Designing a minibinder for the small subunit of exodeoxyribonuclease 7

A binder for this site must cover a long, greasy stretch of helical surface, rich in leucine and valine, while accommodating the acidic, basic and amide side chains scattered along it. Shielding hydrocarbon from water is favourable, but burying a polar group without a partner has a cost. The target is the exodeoxyribonuclease 7 small subunit from Actinomycetota, and the binder is a helical protein of 65 residues.

Target sequence: MSGDDTPAPGTPVSFEEALGRLDRIVARLEGGEVGLEEALQLFEEGQRQVAVCRERLTAAKERIEELTGTSGDRPNQDAGDENPF

Starting binder sequence: SRKEELLAEAREAIEEAKRKGKNSRLMRVMEKNLDAIEKEFEDEDADEVVEKYAKFFRAIAKKIQ

In silico complex, binder last:
Amino acid sequence: MSGDDTPAPGTPVSFEEALGRLDRIVARLEGGEVGLEEALQLFEEGQRQVAVCRERLTAAKERIEELTGTSGDRPNQDAGDENPF
Amino acid sequence: SRKEELLAEAREAIEEAKRKGKNSRLMRVMEKNLDAIEKEFEDEDADEVVEKYAKFFRAIAKKIQ
């Protein structure tokens, strides 16, 4: 039902759903009294949603490159990366 | 641009939290994640992701500073 967004086991989170979850996380952070423990939980959840977005966009980019025959068109990939990571 | 403004605001909030010293390890992790996200999401279709994550990082940094 509405309000319970827990998908069935094995159901992948879509790009649009991950964006929506990020919106809800930001609203929670902005909307009230969020303690340190909840803020850390929201940070971890937000990181998971961005990982989904990264995976989806990477896959879409690879598909576009295959369809267009275009690769390596990024002008700047690692400039200014002084951190080993 | 909107993306660049939000990124700058997020970075400023993270730097302020680092200067206060309460959660500096977490702040450094957040900074690295923000940098990685900006680098990974350079496409115009990804601007919305970067904007939302910048708002997210800013909100987190301000709550736990």

All structures and binding effects here are model predictions, and experiments might show something different.

In the starting model, the binder's third helix supplies most of the interface, helped by its second helix and the loop between them. Each trial makes one or more substitutions in the incumbent, the best binder so far.

What does M30L/K39E/I64L do to binding? In the binder's second helix, Met30 rests on the target's Phe43 and Lys39 has no lasting contact, while Ile64 in its third helix meets the target's Leu36. Predicted binding holds about steady, and the incumbent stays. The new Leu30 still meets target Phe43, Glu39 remains free, and Leu64 touches target Ala39 as well as Leu36. Exchanging similar hydrophobic side chains seems to be tolerated here.

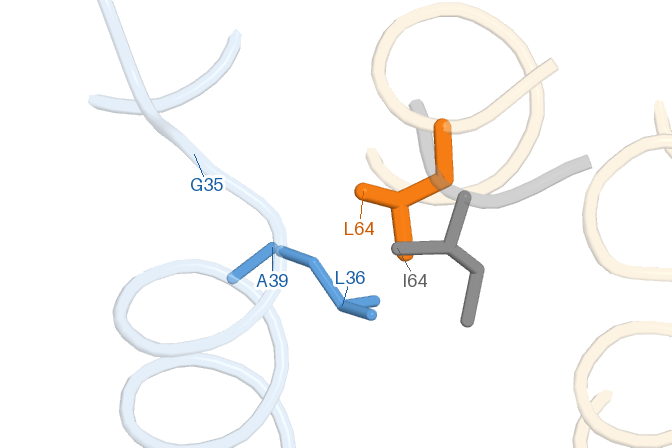
The binder's I64L substitution beside target Gly35, Leu36 and Ala39, with the old side chain gray, the new one orange and target residues blue. Only one of the repeated predictions is pictured each time, with dashes for its possible hydrogen bonds; some don't hold up in repeat predictions, and the text doesn't count them.

True or false: K52D makes this a weaker binder? Lys52, in the binder's third helix, lies against target Leu19 and forms a salt bridge with target Asp23. True, it is predicted to be weaker, and the substitution is dropped. The variant has no reliably modelled position on the target. A likely reason is that aspartate sets one negative charge against another and removes the long hydrocarbon stem of lysine.

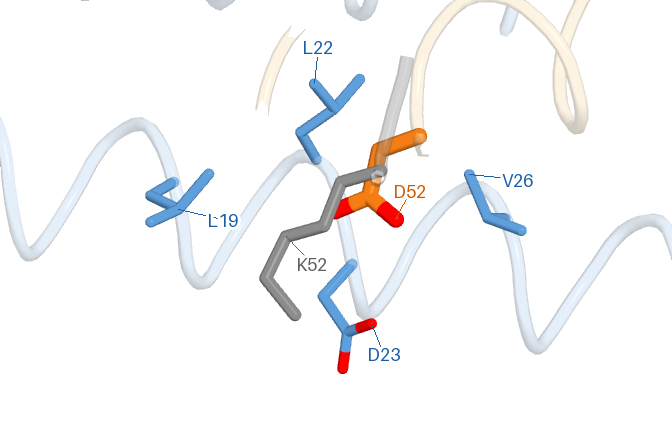
The binder's K52D substitution with target Leu19, Leu22, Asp23 and Val26.

Can you predict the effect of L26R/I60K on complex formation? The binder's Leu26, in the second helix, touches target Leu40 and Phe43, and its Ile60, in the third, touches target Leu29 and Phe43. Complex formation is predicted to be disfavoured, so the incumbent stands. The new contacts are uncertain. Both substitutions bring charge to a hydrophobic patch, and either could be responsible.

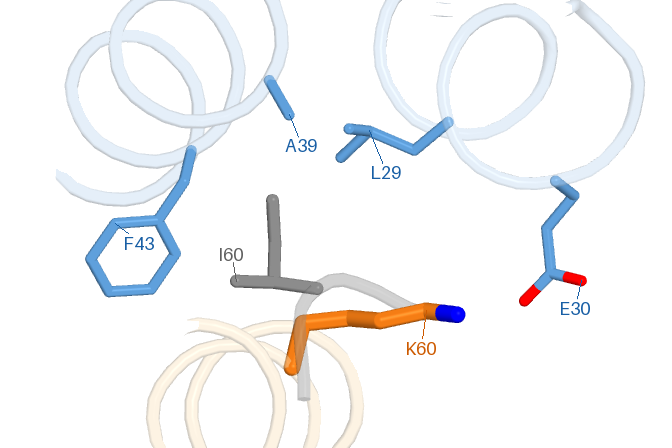
The binder's I60K substitution with target Leu29, Glu30, Ala39 and Phe43.

How does N33S/A59E affect recognition of the target? Asn33 in the binder's second helix only grazes target Phe43 and Gln47, while Ala59 in its third sits against target Leu29. Predicted recognition suffers, and neither change is kept. The model settles on no dependable arrangement. Glutamate may be a poor neighbour for that leucine and the target's acidic Glu30, though the serine could also matter.

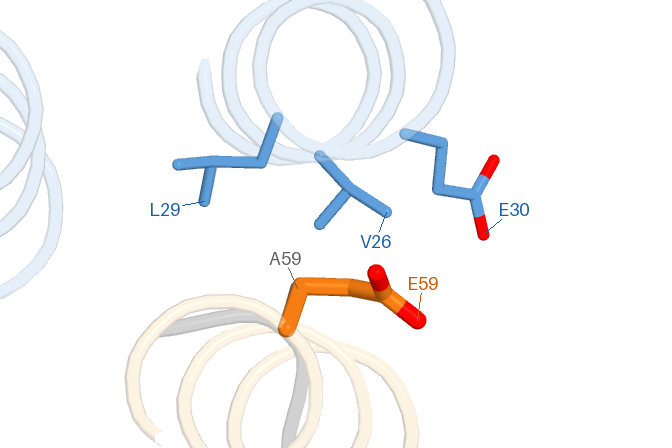
The binder's A59E substitution with target Val26, Leu29 and Glu30.

Does V29E/M30D/E42S hold the target more firmly than the incumbent does? Of these binder residues, only Met30 has a steady partner, target Phe43; its helix neighbour Val29 and the loop's Glu42 have none. No, the predicted hold is less firm, and the variant is set aside. It cannot be placed with confidence. Aspartate facing an aromatic ring is a plausible cause, but its effect is not isolated.

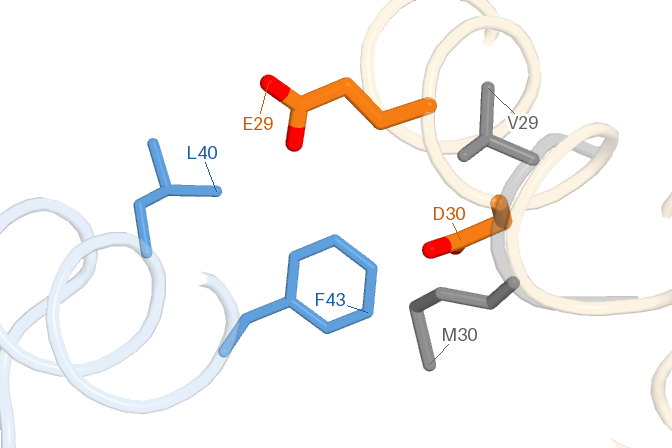
The binder's M30D and V29E substitutions with target Leu40 and Phe43, the variant being superimposed on the earlier design's pose.

Does K39R/E42L weaken the interaction? Neither the binder's Lys39, in the second helix, nor its Glu42, in the loop, engages the target consistently. No, the computed interaction is essentially unaffected, and the incumbent remains. Arg39 and Leu42 find no steady partners either, which probably explains the indifference.

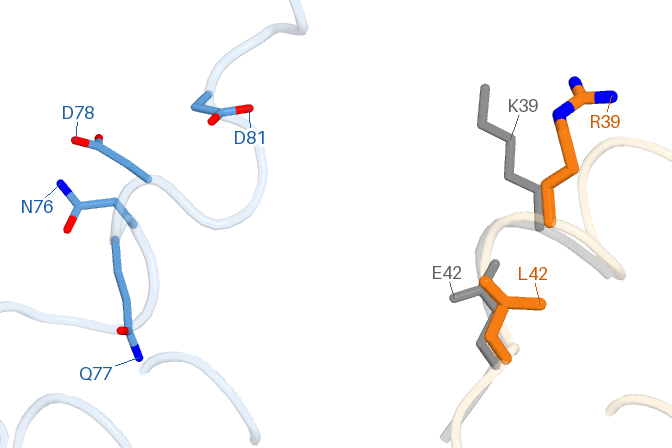
The binder's K39R and E42L substitutions with target Asn76, Gln77, Asp78 and Asp81.

What does L26I/A59P do to binding? The binder's Leu26 leans on target Leu40 and Phe43, and its Ala59 on target Leu29. The pair weakens predicted binding and is discarded. No trustworthy complex emerges. Proline lacks the backbone hydrogen that a helix needs for hydrogen bonding and may distort the third helix, although the differently branched isoleucine could contribute.

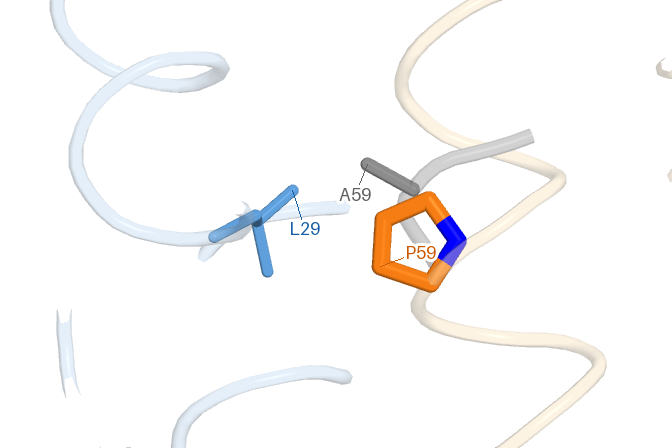
The binder's A59P substitution with target Leu29.

True or false: E4R/F56M makes this a weaker binder? Glu4, in the binder's first helix, has no regular contact, whereas Phe56, in its third, touches target Ile25, Leu29, Leu42, Phe43 and Gly46. False, it is predicted to be far stronger, and the variant becomes the incumbent. Arg4 also stays free of the target. Met56 retains only target Ile25, Phe43 and Gly46, and the binder's Tyr53 loses target Leu22, so the contacts alone do not explain the gain. Flexible methionine may fit more comfortably than a rigid ring, but the two substitutions are not tested separately.

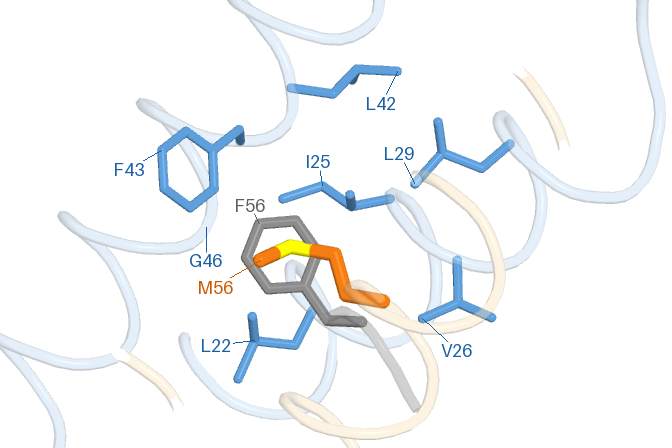
The binder's F56M substitution with target Leu22, Ile25, Val26, Leu29, Leu42, Phe43 and Gly46.

What would you predict for complex formation after Y53E? Tyr53, in the binder's third helix, lies against target Gln47 and Val50. Complex formation is predicted to be disfavoured, and tyrosine stays. Glu53 still touches target Val50, hydrogen-bonds to target Gln47 and forms a salt bridge with target Arg54. However, the binder's Leu26, Ile37 and Glu40 lose their packing against target Leu40, Val50 and Arg54, respectively. Despite some added contacts along the third helix, the polar bonds apparently fail to make up for the missing ring and the looser second helix.

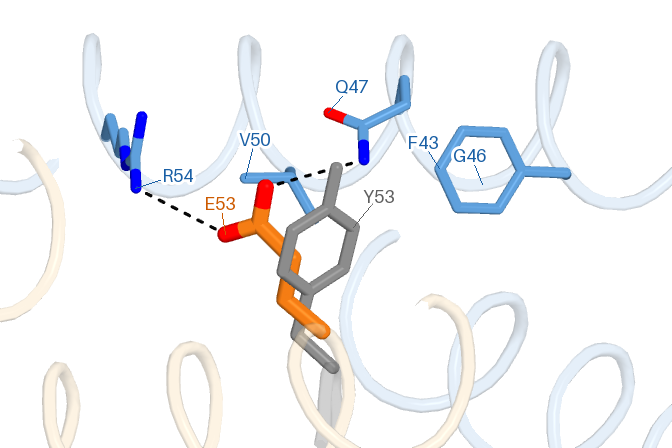
The binder's Y53E substitution with target Phe43, Gly46, Gln47, Val50 and Arg54.

How well does the binder recognise the target after F57Y? Its Phe57, in the third helix, rests against target Phe43. Predicted recognition suffers greatly, and the incumbent is retained. Tyr57 touches the same ring, so the contacts offer little explanation. In this setting the added hydroxyl finds no hydrogen-bond partner on the target and may lose access to water without compensation.

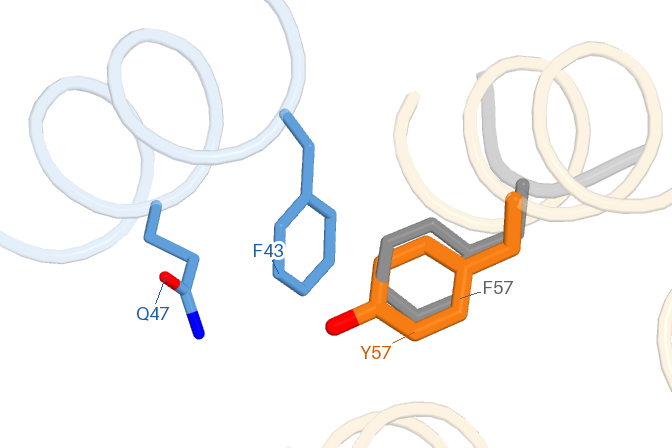
The binder's F57Y substitution with target Phe43 and Gln47.

Does V49L leave the target more firmly bound? Val49, early in the binder's third helix, touches target Phe15 and Cys53. No, the modelled grip is far less firm, and the variant is rejected. Leu49 keeps target Cys53 but trades Phe15 for Leu19 and Val50. Elsewhere some contacts form, while the binder's Phe41 loses target Val50 and its Met56 loses target Ile25. The larger side chain may shift the helices in a way that this incumbent accommodates poorly.

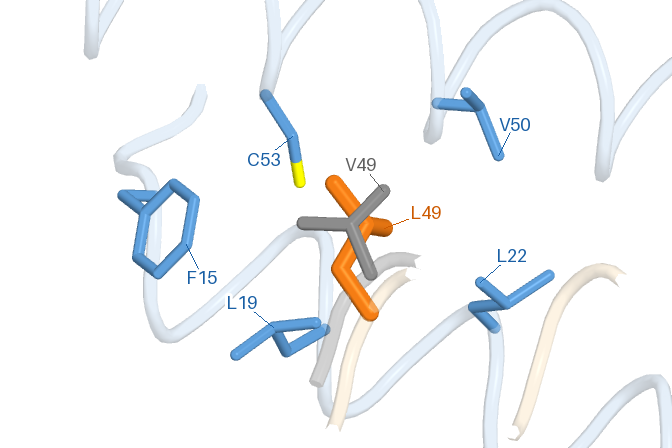
The binder's V49L substitution with target Phe15, Leu19, Leu22, Val50 and Cys53.

Does L26I/M56N/K63R weaken the interaction? The binder's Leu26 touches target Leu40, and its Met56 touches target Ile25, Phe43 and Gly46. Its Lys63, late in the third helix, hydrogen-bonds to the backbone of target Leu29 and Gly32. Yes, the predicted interaction is far weaker, and none of the changes survives. The binding geometry is too uncertain to interpret. Short, polar asparagine in a hydrophobic spot is a reasonable suspect, though the other substitutions may share the blame.

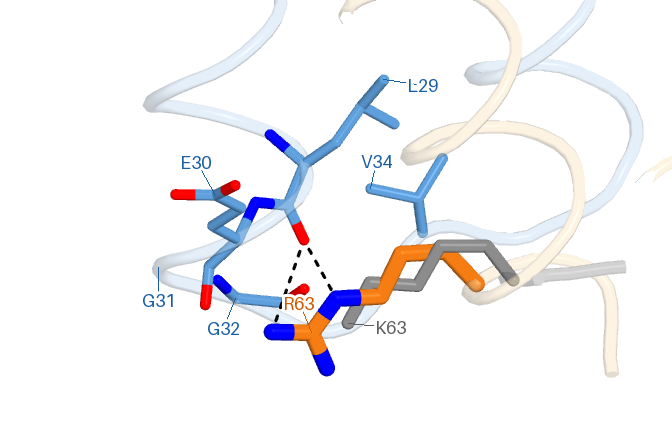
The binder's K63R substitution with target Leu29, Glu30, Gly31, Gly32 and Val34.

What does V49L/K55R/I60F do to binding? Along the binder's third helix, Val49 touches target Phe15 and Cys53, Lys55 touches target Val26, and Ile60 touches target Leu29 and Phe43. It strengthens predicted binding, and all three substitutions enter the incumbent. Leu49 meets target Leu19, Val50 and Cys53, Arg55 adds a salt bridge to target Glu30, and Phe60 covers target Ala39, Leu40 and Phe43. The binder's Tyr53 gains a hydrogen bond to target Gln47, although the second helix loses some packing. Since V49L alone fared far worse, the bridge, the larger ring or both probably offset its cost or give leucine a better setting.

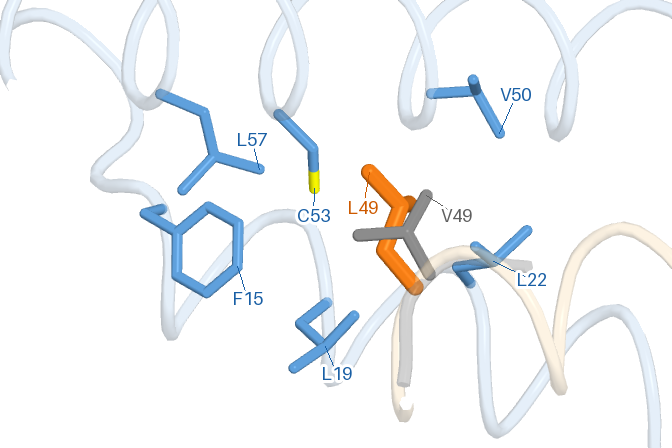
The binder's V49L substitution with target Phe15, Leu19, Leu22, Val50, Cys53 and Leu57.

True or false: F41D/K52N/R55K makes this a weaker binder? The binder's loop residue Phe41 lies on target Arg54 and Leu57, while its Lys52 and Arg55 form salt bridges with target Asp23 and Glu30, respectively. True, it is predicted to be far weaker, and the incumbent holds. Asp41 has no stable contact, and Asn52 and Lys55 retain hydrophobic contacts but lose both bridges. The binder's Arg58 picks up target Glu30, apparently without making up for these losses, whose separate costs are unknown.

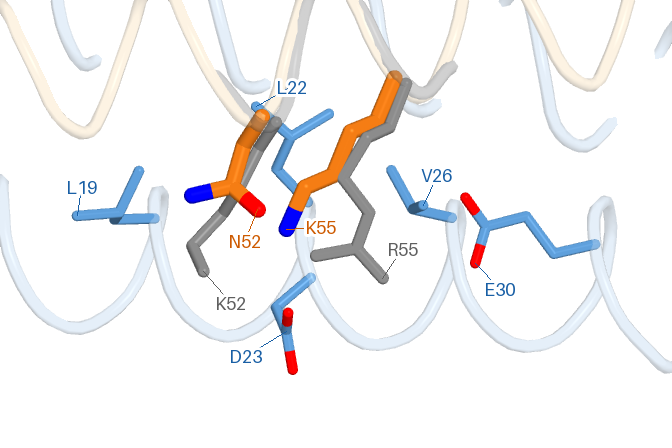
The binder's K52N and R55K substitutions with target Leu19, Leu22, Asp23, Val26 and Glu30.

Can you predict how F57Y affects complex formation in the present incumbent? The binder's Phe57 touches target Phe43 and Gln47. Complex formation is predicted to be favoured, and the substitution is carried forward. Tyr57 keeps both contacts and hydrogen-bonds to target Gln47, while the binder's Tyr53 gives up its own bond to that residue. The same substitution did far worse before V49L/K55R/I60F, which suggests that those changes bring a partner within reach of the hydroxyl.

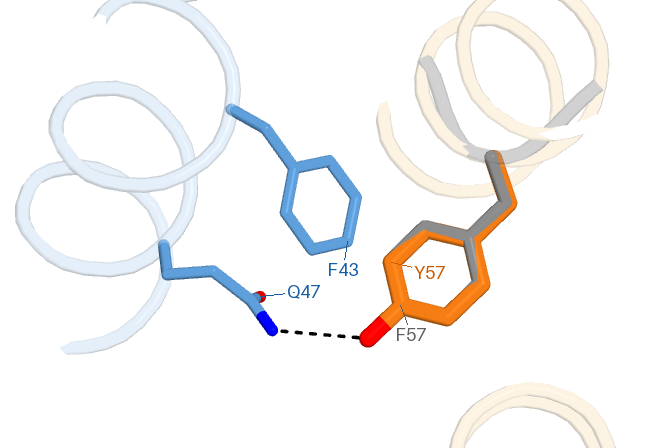
The binder's F57Y substitution with target Phe43 and Gln47.

What effect does Y53E have on this incumbent's recognition of the target? The binder's Tyr53 rests on target Val50. Predicted recognition suffers greatly, so tyrosine is kept. Glu53 again touches target Val50 and pairs with target Arg54, but the binder's Tyr57 loses its packing against target Gln47. In both backgrounds, the aromatic ring seems to be worth more here than a salt bridge.

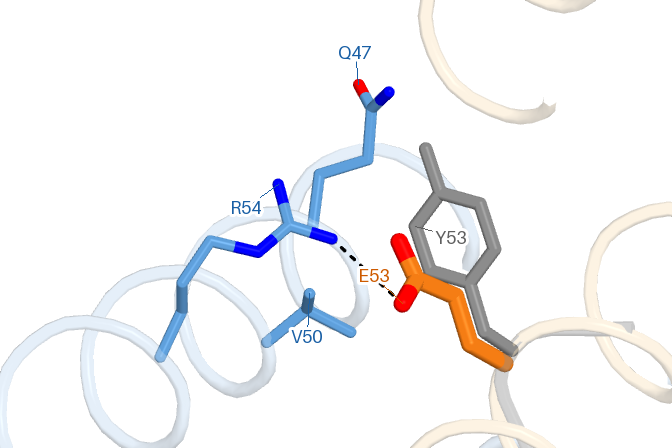
The binder's Y53E substitution with target Gln47, Val50 and Arg54.

The best design overall carries E4R/V49L/K55R/F56M/F57Y/I60F. It is predicted to bind far better than the starting design, and its interface is modelled with confidence.

Final binder sequence: SRKRELLAEAREAIEEAKRKGKNSRLMRVMEKNLDAIEKEFEDEDADELVEKYARMYRAFAKKIQ

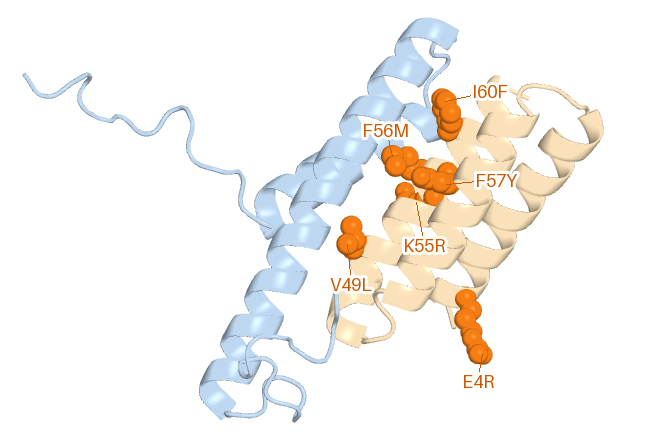
The whole final complex, with the target pale blue, the binder pale orange and side chains that differ from the start as orange spheres.

For this target, the predictions favour a binder whose third helix presents a hydrophobic face edged with positive charge. The binder's Met56, Tyr57 and Phe60 gather around target Phe43, joined by a nonpolar residue at position 30. Its aromatic Tyr53 covers target Val50, and its Phe41 lies on target Arg54 and Leu57. Long basic side chains at binder positions 52 and 55 pair with target Asp23 and Glu30. Two choices depend on context: the binder's Leu49 is favoured only as part of a set with Arg55 and Phe60, and its Tyr57 only in the background where it hydrogen-bonds to target Gln47.

The predictions argue against acidic residues at binder positions 52 and 53. Less certainly, because these changes come in groups, they discourage charged or small polar residues at positions 26, 30, 41, 56, 59 and 60, and proline within the third helix. They also favour judging each substitution in its current surroundings, since an extra contact need not improve the interface as a whole.